An antibody Fv modelled against an ABM domain protein

The target was an ABM domain-containing protein from Actinomycetes. Its site was a mostly helical surface, where glutamates and lysines lay alongside a nonpolar stretch of prolines, leucines and a phenylalanine. Every structure and binding outcome here came from computation, not experiment.

Target sequence: MSDFLVYLDTSDVQPGKLGELKVAMEDLASFVEANEPRIIAYDVYFSDDGTRMNVLQVHQDLASLEFHLEVAGPRFPPIAPLVRLRTIEIFGAVNEELVKQLEAKTQLLGGTVIIRNLHAGFARVAV

Starting Fv: VH: EVQLVESGGGLIQPGGSLRLSCAASGFTFSAYFMSWVRQAPGKGLEWVSVISFRGNTEYADSVKGRFTISRDNSKNTLYLQMSSLRAEDTAVYYCARWNYIGFDYWGQGTMVTVSS VL: DIQMTQSPFTLSASVGDRVTITCRASQSIKAALNWYQQKPGKAPKLLIYAASRLFSGVPSRFSGSESGTDFTLTISSLQPEDFATYYCQQSYNYTYTFGQGTKVEIK

Folding the sequences together gives this model.
């Protein structure tokens, strides 16, 4: 069975920081695209009023998310003054080490880590 | 409680080799980047090397090719293998933990003296 | 490597003074800048991360700010326990370069 893993974070945009945040997230998404070939999708979304941001990541497996945290990690601190992170939701199987790595990100950005266990489903994504 | 304890420092002649160890406890060692930072007597802090949770490494230009950082996650231990030592490598060597915020926990340091 | 140029090297001040220390990066590091305090014979302590965020337990008299590649640590009213050496450190990449340090001494 696939070890498919979805990461979804939710953040509040700090007042007056939307423009700077959009530029920073464009830069980060470009870095991810260039350096992380096993990520299936990395998408940044803003609410209509610009007060909420979501980052959606679709990973082939847990190792892809671990790689992301390793190689993109130095680029997380510049985001800290632009957002207040509310949650990181992981849909799929994790291990203790990955949970601790995600919790370190929440120490930097705020928020909590929430793990969602697969009950039923399928994936038609070829990799 | 987070603890980092360095050992293996001492007096060594130029050109010699030395291996430093850092014993970690009180946290999930394998979930953190680990680093060596040194400080020559009366001088400022100088970053030496870092190792990621997956074992990828980076080095300061001043030590590249002479020092090797490594970790053994099963023993919760960080290492620095130093070779071709020079007088300018004389320093207190700190073990430090990186968590995206900063180096939030440091050891007490171990002294390395390189002199003839 | 990213170079971090810190100034002044030494600063004399009295208790109650407002103290300002600056650090300049050789290239953009965004907000990836930390400040540390070190007392003689002790390991450094993290004060400020992400240029302006106070680390847990750090008094509110400490603050950090940025403008382009220039970063500032401010102590709004210097206390006796604040006489120490302060270091900036970039965290933008895996090469975590420190500034040269600023020693804050009793006037």

Numbering is sequential along each chain, not by an antibody scheme. In the starting model, heavy-chain CDR-H2 gathered around target E70, CDR-H3 reached toward target F76 and L108, and the light chain covered target P78 and P81. Each trial was built on the working design, meaning the best so far, and compared with it.

Trial 1 made heavy-chain F33I, in CDR-H1, where the phenylalanine had rested against target E70. Predicted binding fell sharply. No reliable pose emerged, so the new contacts were unknown. A branched isoleucine probably could not replace the broad, flat ring.

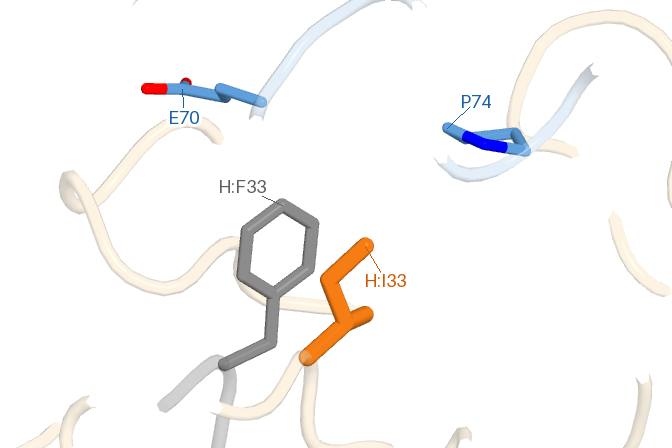
Heavy-chain F33I near target E70 and P74, with the old side chain gray, the new one orange and target residues blue. Each close-up shows one of several predicted models, with close polar atoms joined by dashes; only those that persist from model to model count as bonds in the text.

Trial 2 combined heavy-chain T28Q + A31N in CDR-H1. T28 had lain against target K100, while A31 only grazed target E97, K100 and Q101. I read the prediction as a large loss for binding. The complex had no dependable placement. Both side chains grew and may have crowded the helix, but their effects could not be separated.

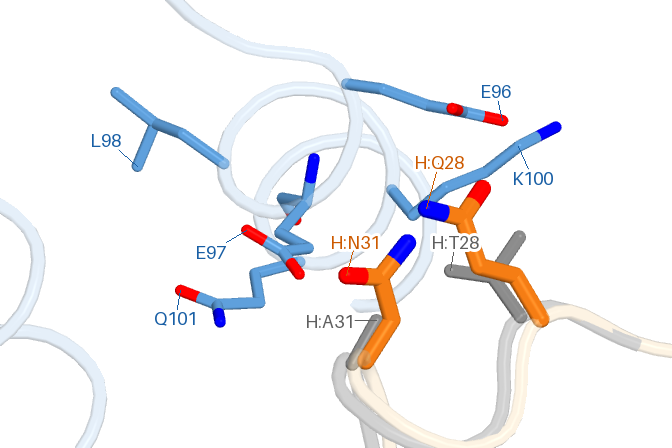
Heavy-chain T28Q + A31N near target E97, K100 and Q101, with the variant laid onto the earlier pose.

Trial 3 paired heavy-chain A31H with light-chain Y92F. The alanine had skimmed that same helix, and the CDR-L3 tyrosine had leaned on target P78. The computed effect on binding was strongly negative. Again the pose was uncertain. One mutation added a ring and the other removed only a hydroxyl, but this trial alone could not apportion the loss.

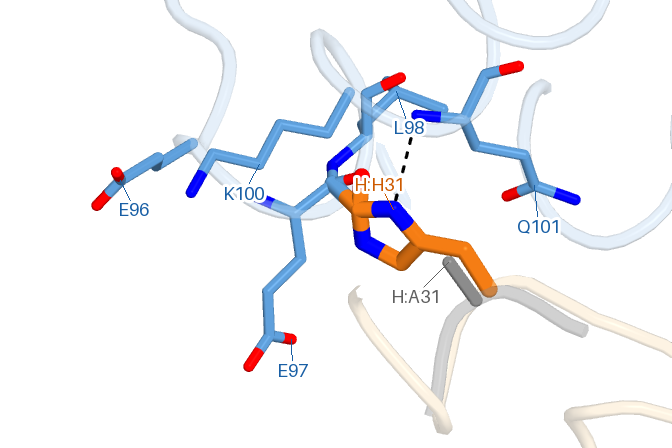
Heavy-chain A31H near target E97, K100 and Q101.

Trial 4 tried light-chain Y92V, removing the ring that lay on target P78. The complex was predicted to be about as tight as the working design's, and the mutation was not kept. Valine made no lasting target contact. Elsewhere, heavy-chain Y100 lost its hydrogen bond to the target L69 backbone and its contact with F76, while heavy-chain Y32 met target A104 and light-chain A50 met P81. The ring seemed dispensable, perhaps because other packing compensated.

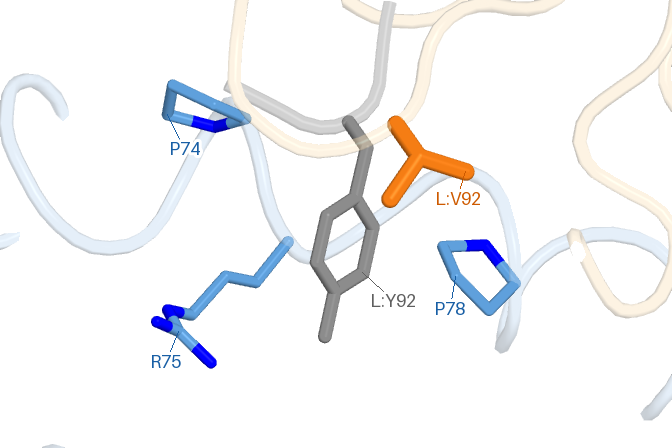
Light-chain Y92V near target P74, R75 and P78.

Trial 5 joined heavy-chain Y100I + light-chain R53T. In CDR-H3, Y100 had hydrogen-bonded to the target L69 backbone and nestled among G73, F76, A104, K105 and L108. In CDR-L2, R53 had hydrogen-bonded to the backbone of target A80 and V83. Modelled binding dropped steeply. No convincing pose remained. Isoleucine lacks the ring and threonine lacks arginine's reach, so either could have been responsible.

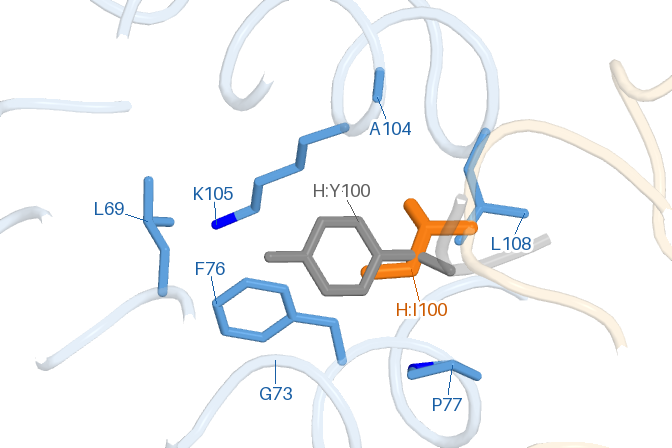
Heavy-chain Y100I among target L69, G73, F76, A104, K105 and L108.

Trial 6 made heavy-chain Y100K alone, replacing the ring that sat between target F76 and A104. As I saw it, this was a major predicted loss. The model could not settle on a pose. A flexible, charged lysine presumably suited this largely nonpolar pocket poorly, especially beside target K105.

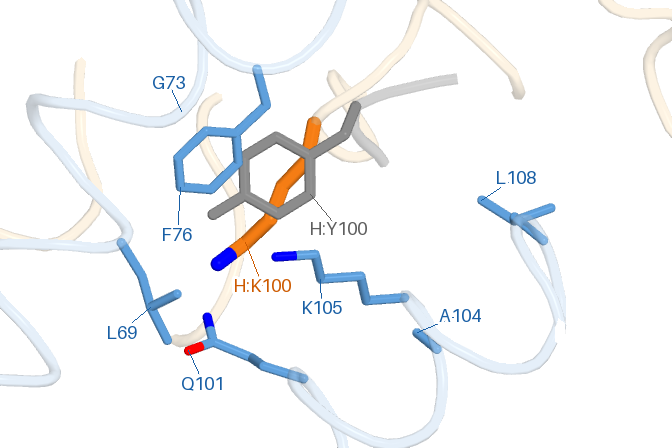
Heavy-chain Y100K among target L69, F76, A104, K105 and L108.

Trial 7 combined heavy-chain A31G + N56T. A31 had brushed target E97, K100 and Q101, and N56 in CDR-H2 had hydrogen-bonded to target E70. The expected effect on binding was severely negative. There was no trustworthy pose to inspect. Glycine might have loosened CDR-H1, or the shorter threonine might have missed the glutamate.

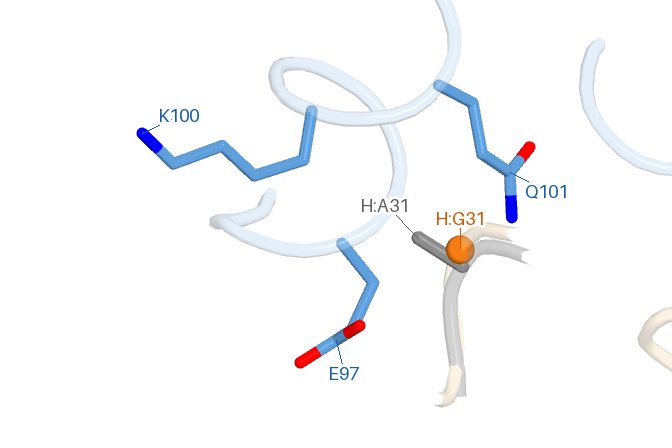
Heavy-chain A31G near target E97, K100 and Q101.

Trial 8 took heavy-chain A31H by itself, at the alanine lightly touching the target's E97 to Q101 stretch. The complex was predicted to be far looser than the working design's. Its pose was unresolved. Histidine alone was thus enough to account for trial 3, and I suspect the alanine's slight contact concealed a space too tight for a ring.

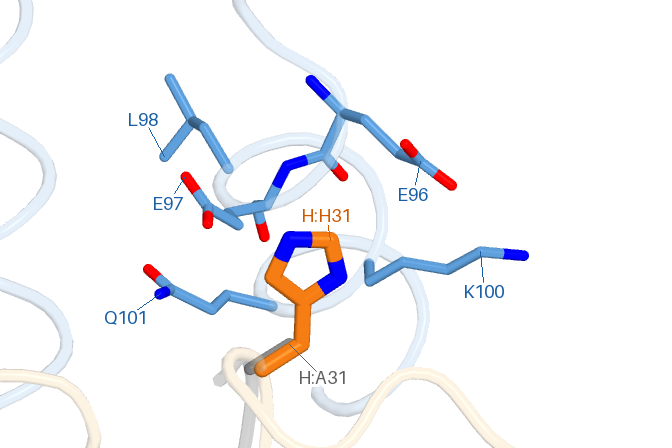
Heavy-chain A31H near target E97, K100 and Q101, with the variant laid onto the earlier pose.

Trial 9 made light-chain Y49K, at a framework tyrosine that had lain against target L108. Predicted binding went down a long way. The lysine scarcely reached L108, and heavy-chain Y100 lost its hydrogen bond to target L69 and its contact with A104, despite some new CDR-H1 packing. The leucine likely needed the cover of a broad, uncharged face.

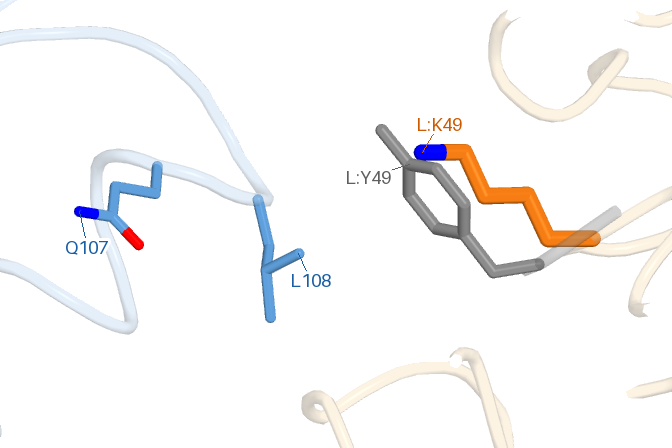
Light-chain Y49K beside target Q107 and L108.

Trial 10 introduced light-chain A32L in CDR-L1, where alanine had touched target P78. To my eye the prediction was a non-event, and the working design stayed unchanged. Leucine reached target R75 and P77 as well as P78, but heavy-chain Y100 lost its L69 hydrogen bond and F76 contact. Gains at the edge may have been offset in the centre.

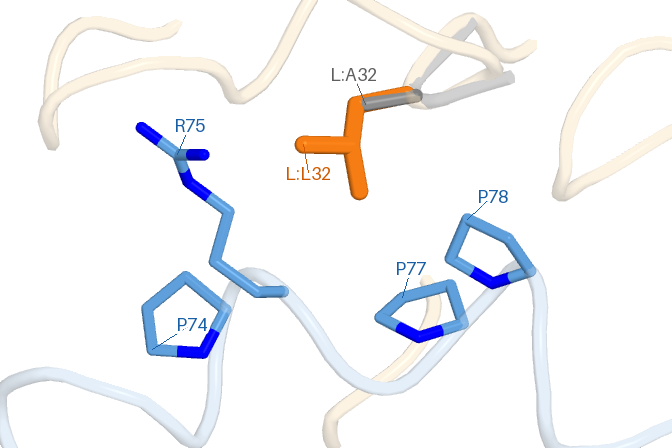
Light-chain A32L near target R75, P77 and P78, with the old binder laid onto the new pose.

Trial 11 made heavy-chain F53N in CDR-H2, where the ring had spanned target L69, E70 and Q101. The modelled effect on binding was heavily negative. No credible pose was found. A small polar amide probably could not bridge the two helices or cover the leucine.

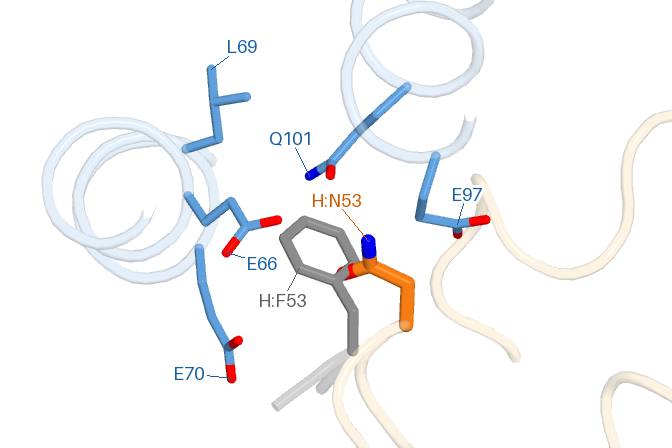
Heavy-chain F53N near target L69, E70 and Q101.

Trial 12 tried heavy-chain Y100W, exchanging the tyrosine that hydrogen-bonded to target L69 and filled the pocket by F76. The complex was predicted to be tighter, and this became the working design. Tryptophan packed against target L69, G73, F76, A104 and K105, without the old hydrogen bond or the L108 contact. Heavy-chain A31 and Y32 gained packing on target Q101 and A104, and light-chain A50 on P81, while heavy-chain I101 left Q107. Given the isoleucine and lysine variants, I inferred that aromatic bulk mattered more than the hydroxyl.

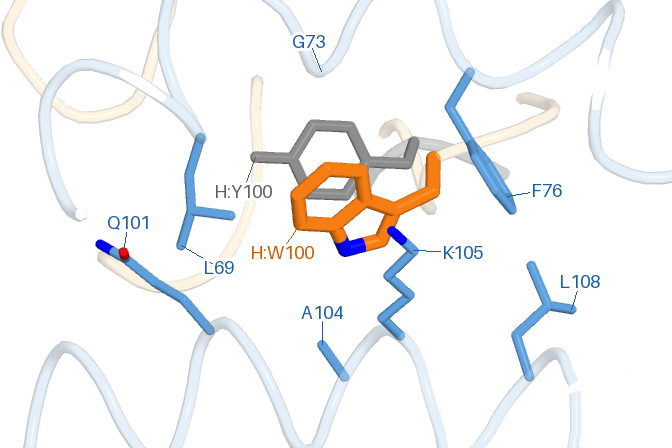
Heavy-chain Y100W among target L69, G73, F76, A104 and K105.

Trial 13 combined heavy-chain I101V + light-chain T95P. I101 in CDR-H3 had by then been resting on target F76 and L108, whereas T95 in CDR-L3 had no persistent target contact. Computed binding went up, and both mutations were carried forward. Valine kept the same partners and proline stayed off the target, so the contacts did not explain the gain. Valine may have fitted more easily, or proline may have stiffened its loop, but neither was tested alone.

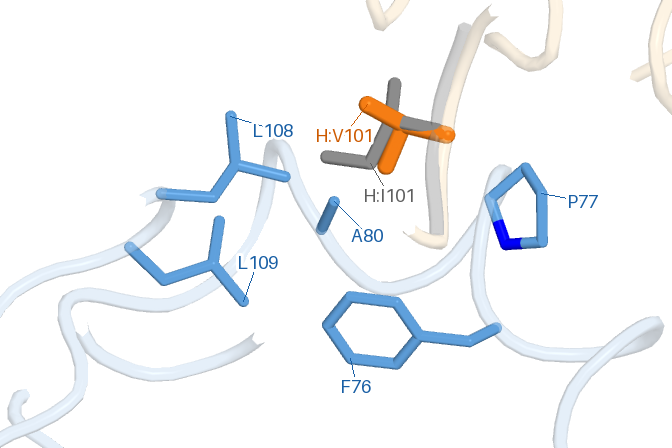
Heavy-chain I101V near target F76 and L108.

Trial 14 made heavy-chain V101A, trimming the side chain that touched target F76 and L108. I took the prediction as a plain loss, so valine stayed. Alanine held L108 but lost F76, and light-chain S91 came away from target P77. A lone methyl was probably too small to reach both nonpolar partners, as valine and isoleucine could.

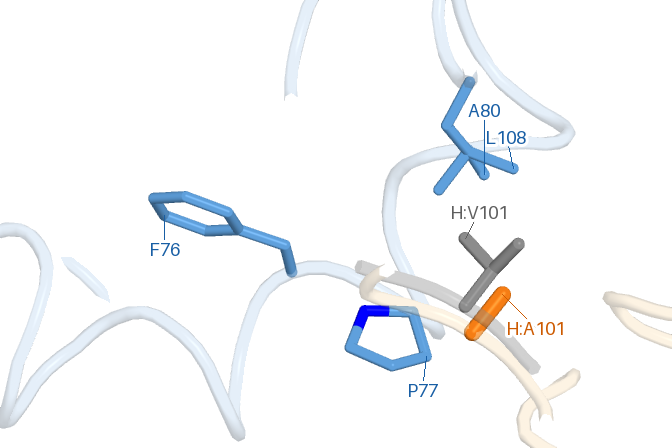
Heavy-chain V101A near target F76, P77 and L108.

Trial 15 made light-chain A31G in CDR-L1, where the methyl had sat on target P81. The predicted effect on binding was positive, and the glycine joined the working design. It hardly touched P81, but light-chain Y49 gained a hydrogen bond to the target L108 backbone and light-chain A50 gained contact with A80. Removing the methyl may have let the light chain settle closer.

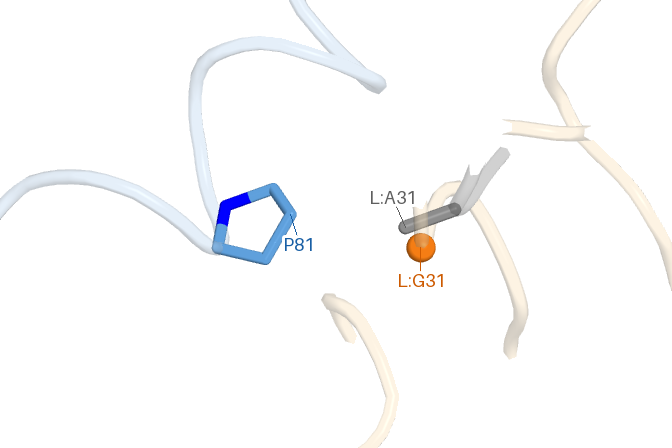
Light-chain A31G beside target P81.

Trial 16 paired heavy-chain A31G with light-chain S91Y. The alanine had been packing against target K100 and Q101, and the CDR-L3 serine against target P77. The complex was expected to be much looser, and neither mutation was kept. Glycine only grazed target Q101 and A104, while tyrosine stayed on P77. Heavy-chain W100 lost a hydrogen bond to the target Q101 backbone, heavy-chain V101 lost F76, and light-chain A32 lost P77. The missing methyl or the added ring could have unseated CDR-H3.

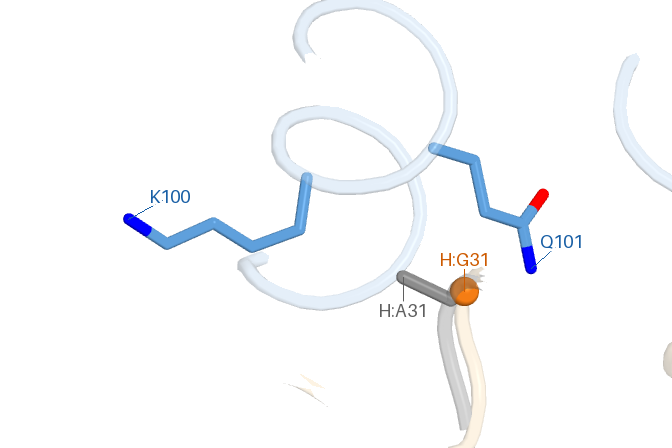
Heavy-chain A31G near target K100 and Q101.

The best design overall came from trial 15 and carried heavy-chain Y100W + I101V and light-chain A31G + T95P. It was predicted to bind far better than the starting Fv, with a confidently modelled interface.

Final Fv: VH: EVQLVESGGGLIQPGGSLRLSCAASGFTFSAYFMSWVRQAPGKGLEWVSVISFRGNTEYADSVKGRFTISRDNSKNTLYLQMSSLRAEDTAVYYCARWNWVGFDYWGQGTMVTVSS VL: DIQMTQSPFTLSASVGDRVTITCRASQSIKGALNWYQQKPGKAPKLLIYAASRLFSGVPSRFSGSESGTDFTLTISSLQPEDFATYYCQQSYNYPYTFGQGTKVEIK

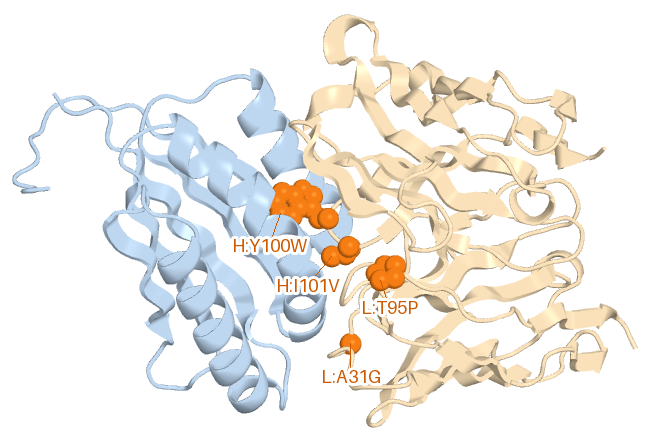
The whole final complex, with the target pale blue, the binder pale orange and side chains that differ from the start as orange spheres.

The predictions favored a large aromatic at heavy-chain 100, best tryptophan, filling the target pocket around L69, F76 and A104, with a medium branched residue at 101 touching F76 and L108. They also favored keeping the rings of heavy-chain F33 and F53 and light-chain Y49, which finally lay on target P74, L69 and L108 respectively. Heavy-chain S52, N56 and the R54 backbone hydrogen-bonded to target E70, and light-chain R53 to the target A80 and V83 backbone, though none of these was tested singly.

Small residues were favored where the surfaces approached closely: glycine at light-chain 31 and alanine at heavy-chain 31, where every replacement belonged to a much poorer design, although only histidine was isolated. Light-chain 32 and 92 accepted leucine and valine respectively, without predicted benefit. The changes to avoid, by these predictions, were lysine at heavy-chain 100 or light-chain 49, loss of the ring at heavy-chain 33 or 53, bulk at heavy-chain 31, and trimming heavy-chain 101 to alanine.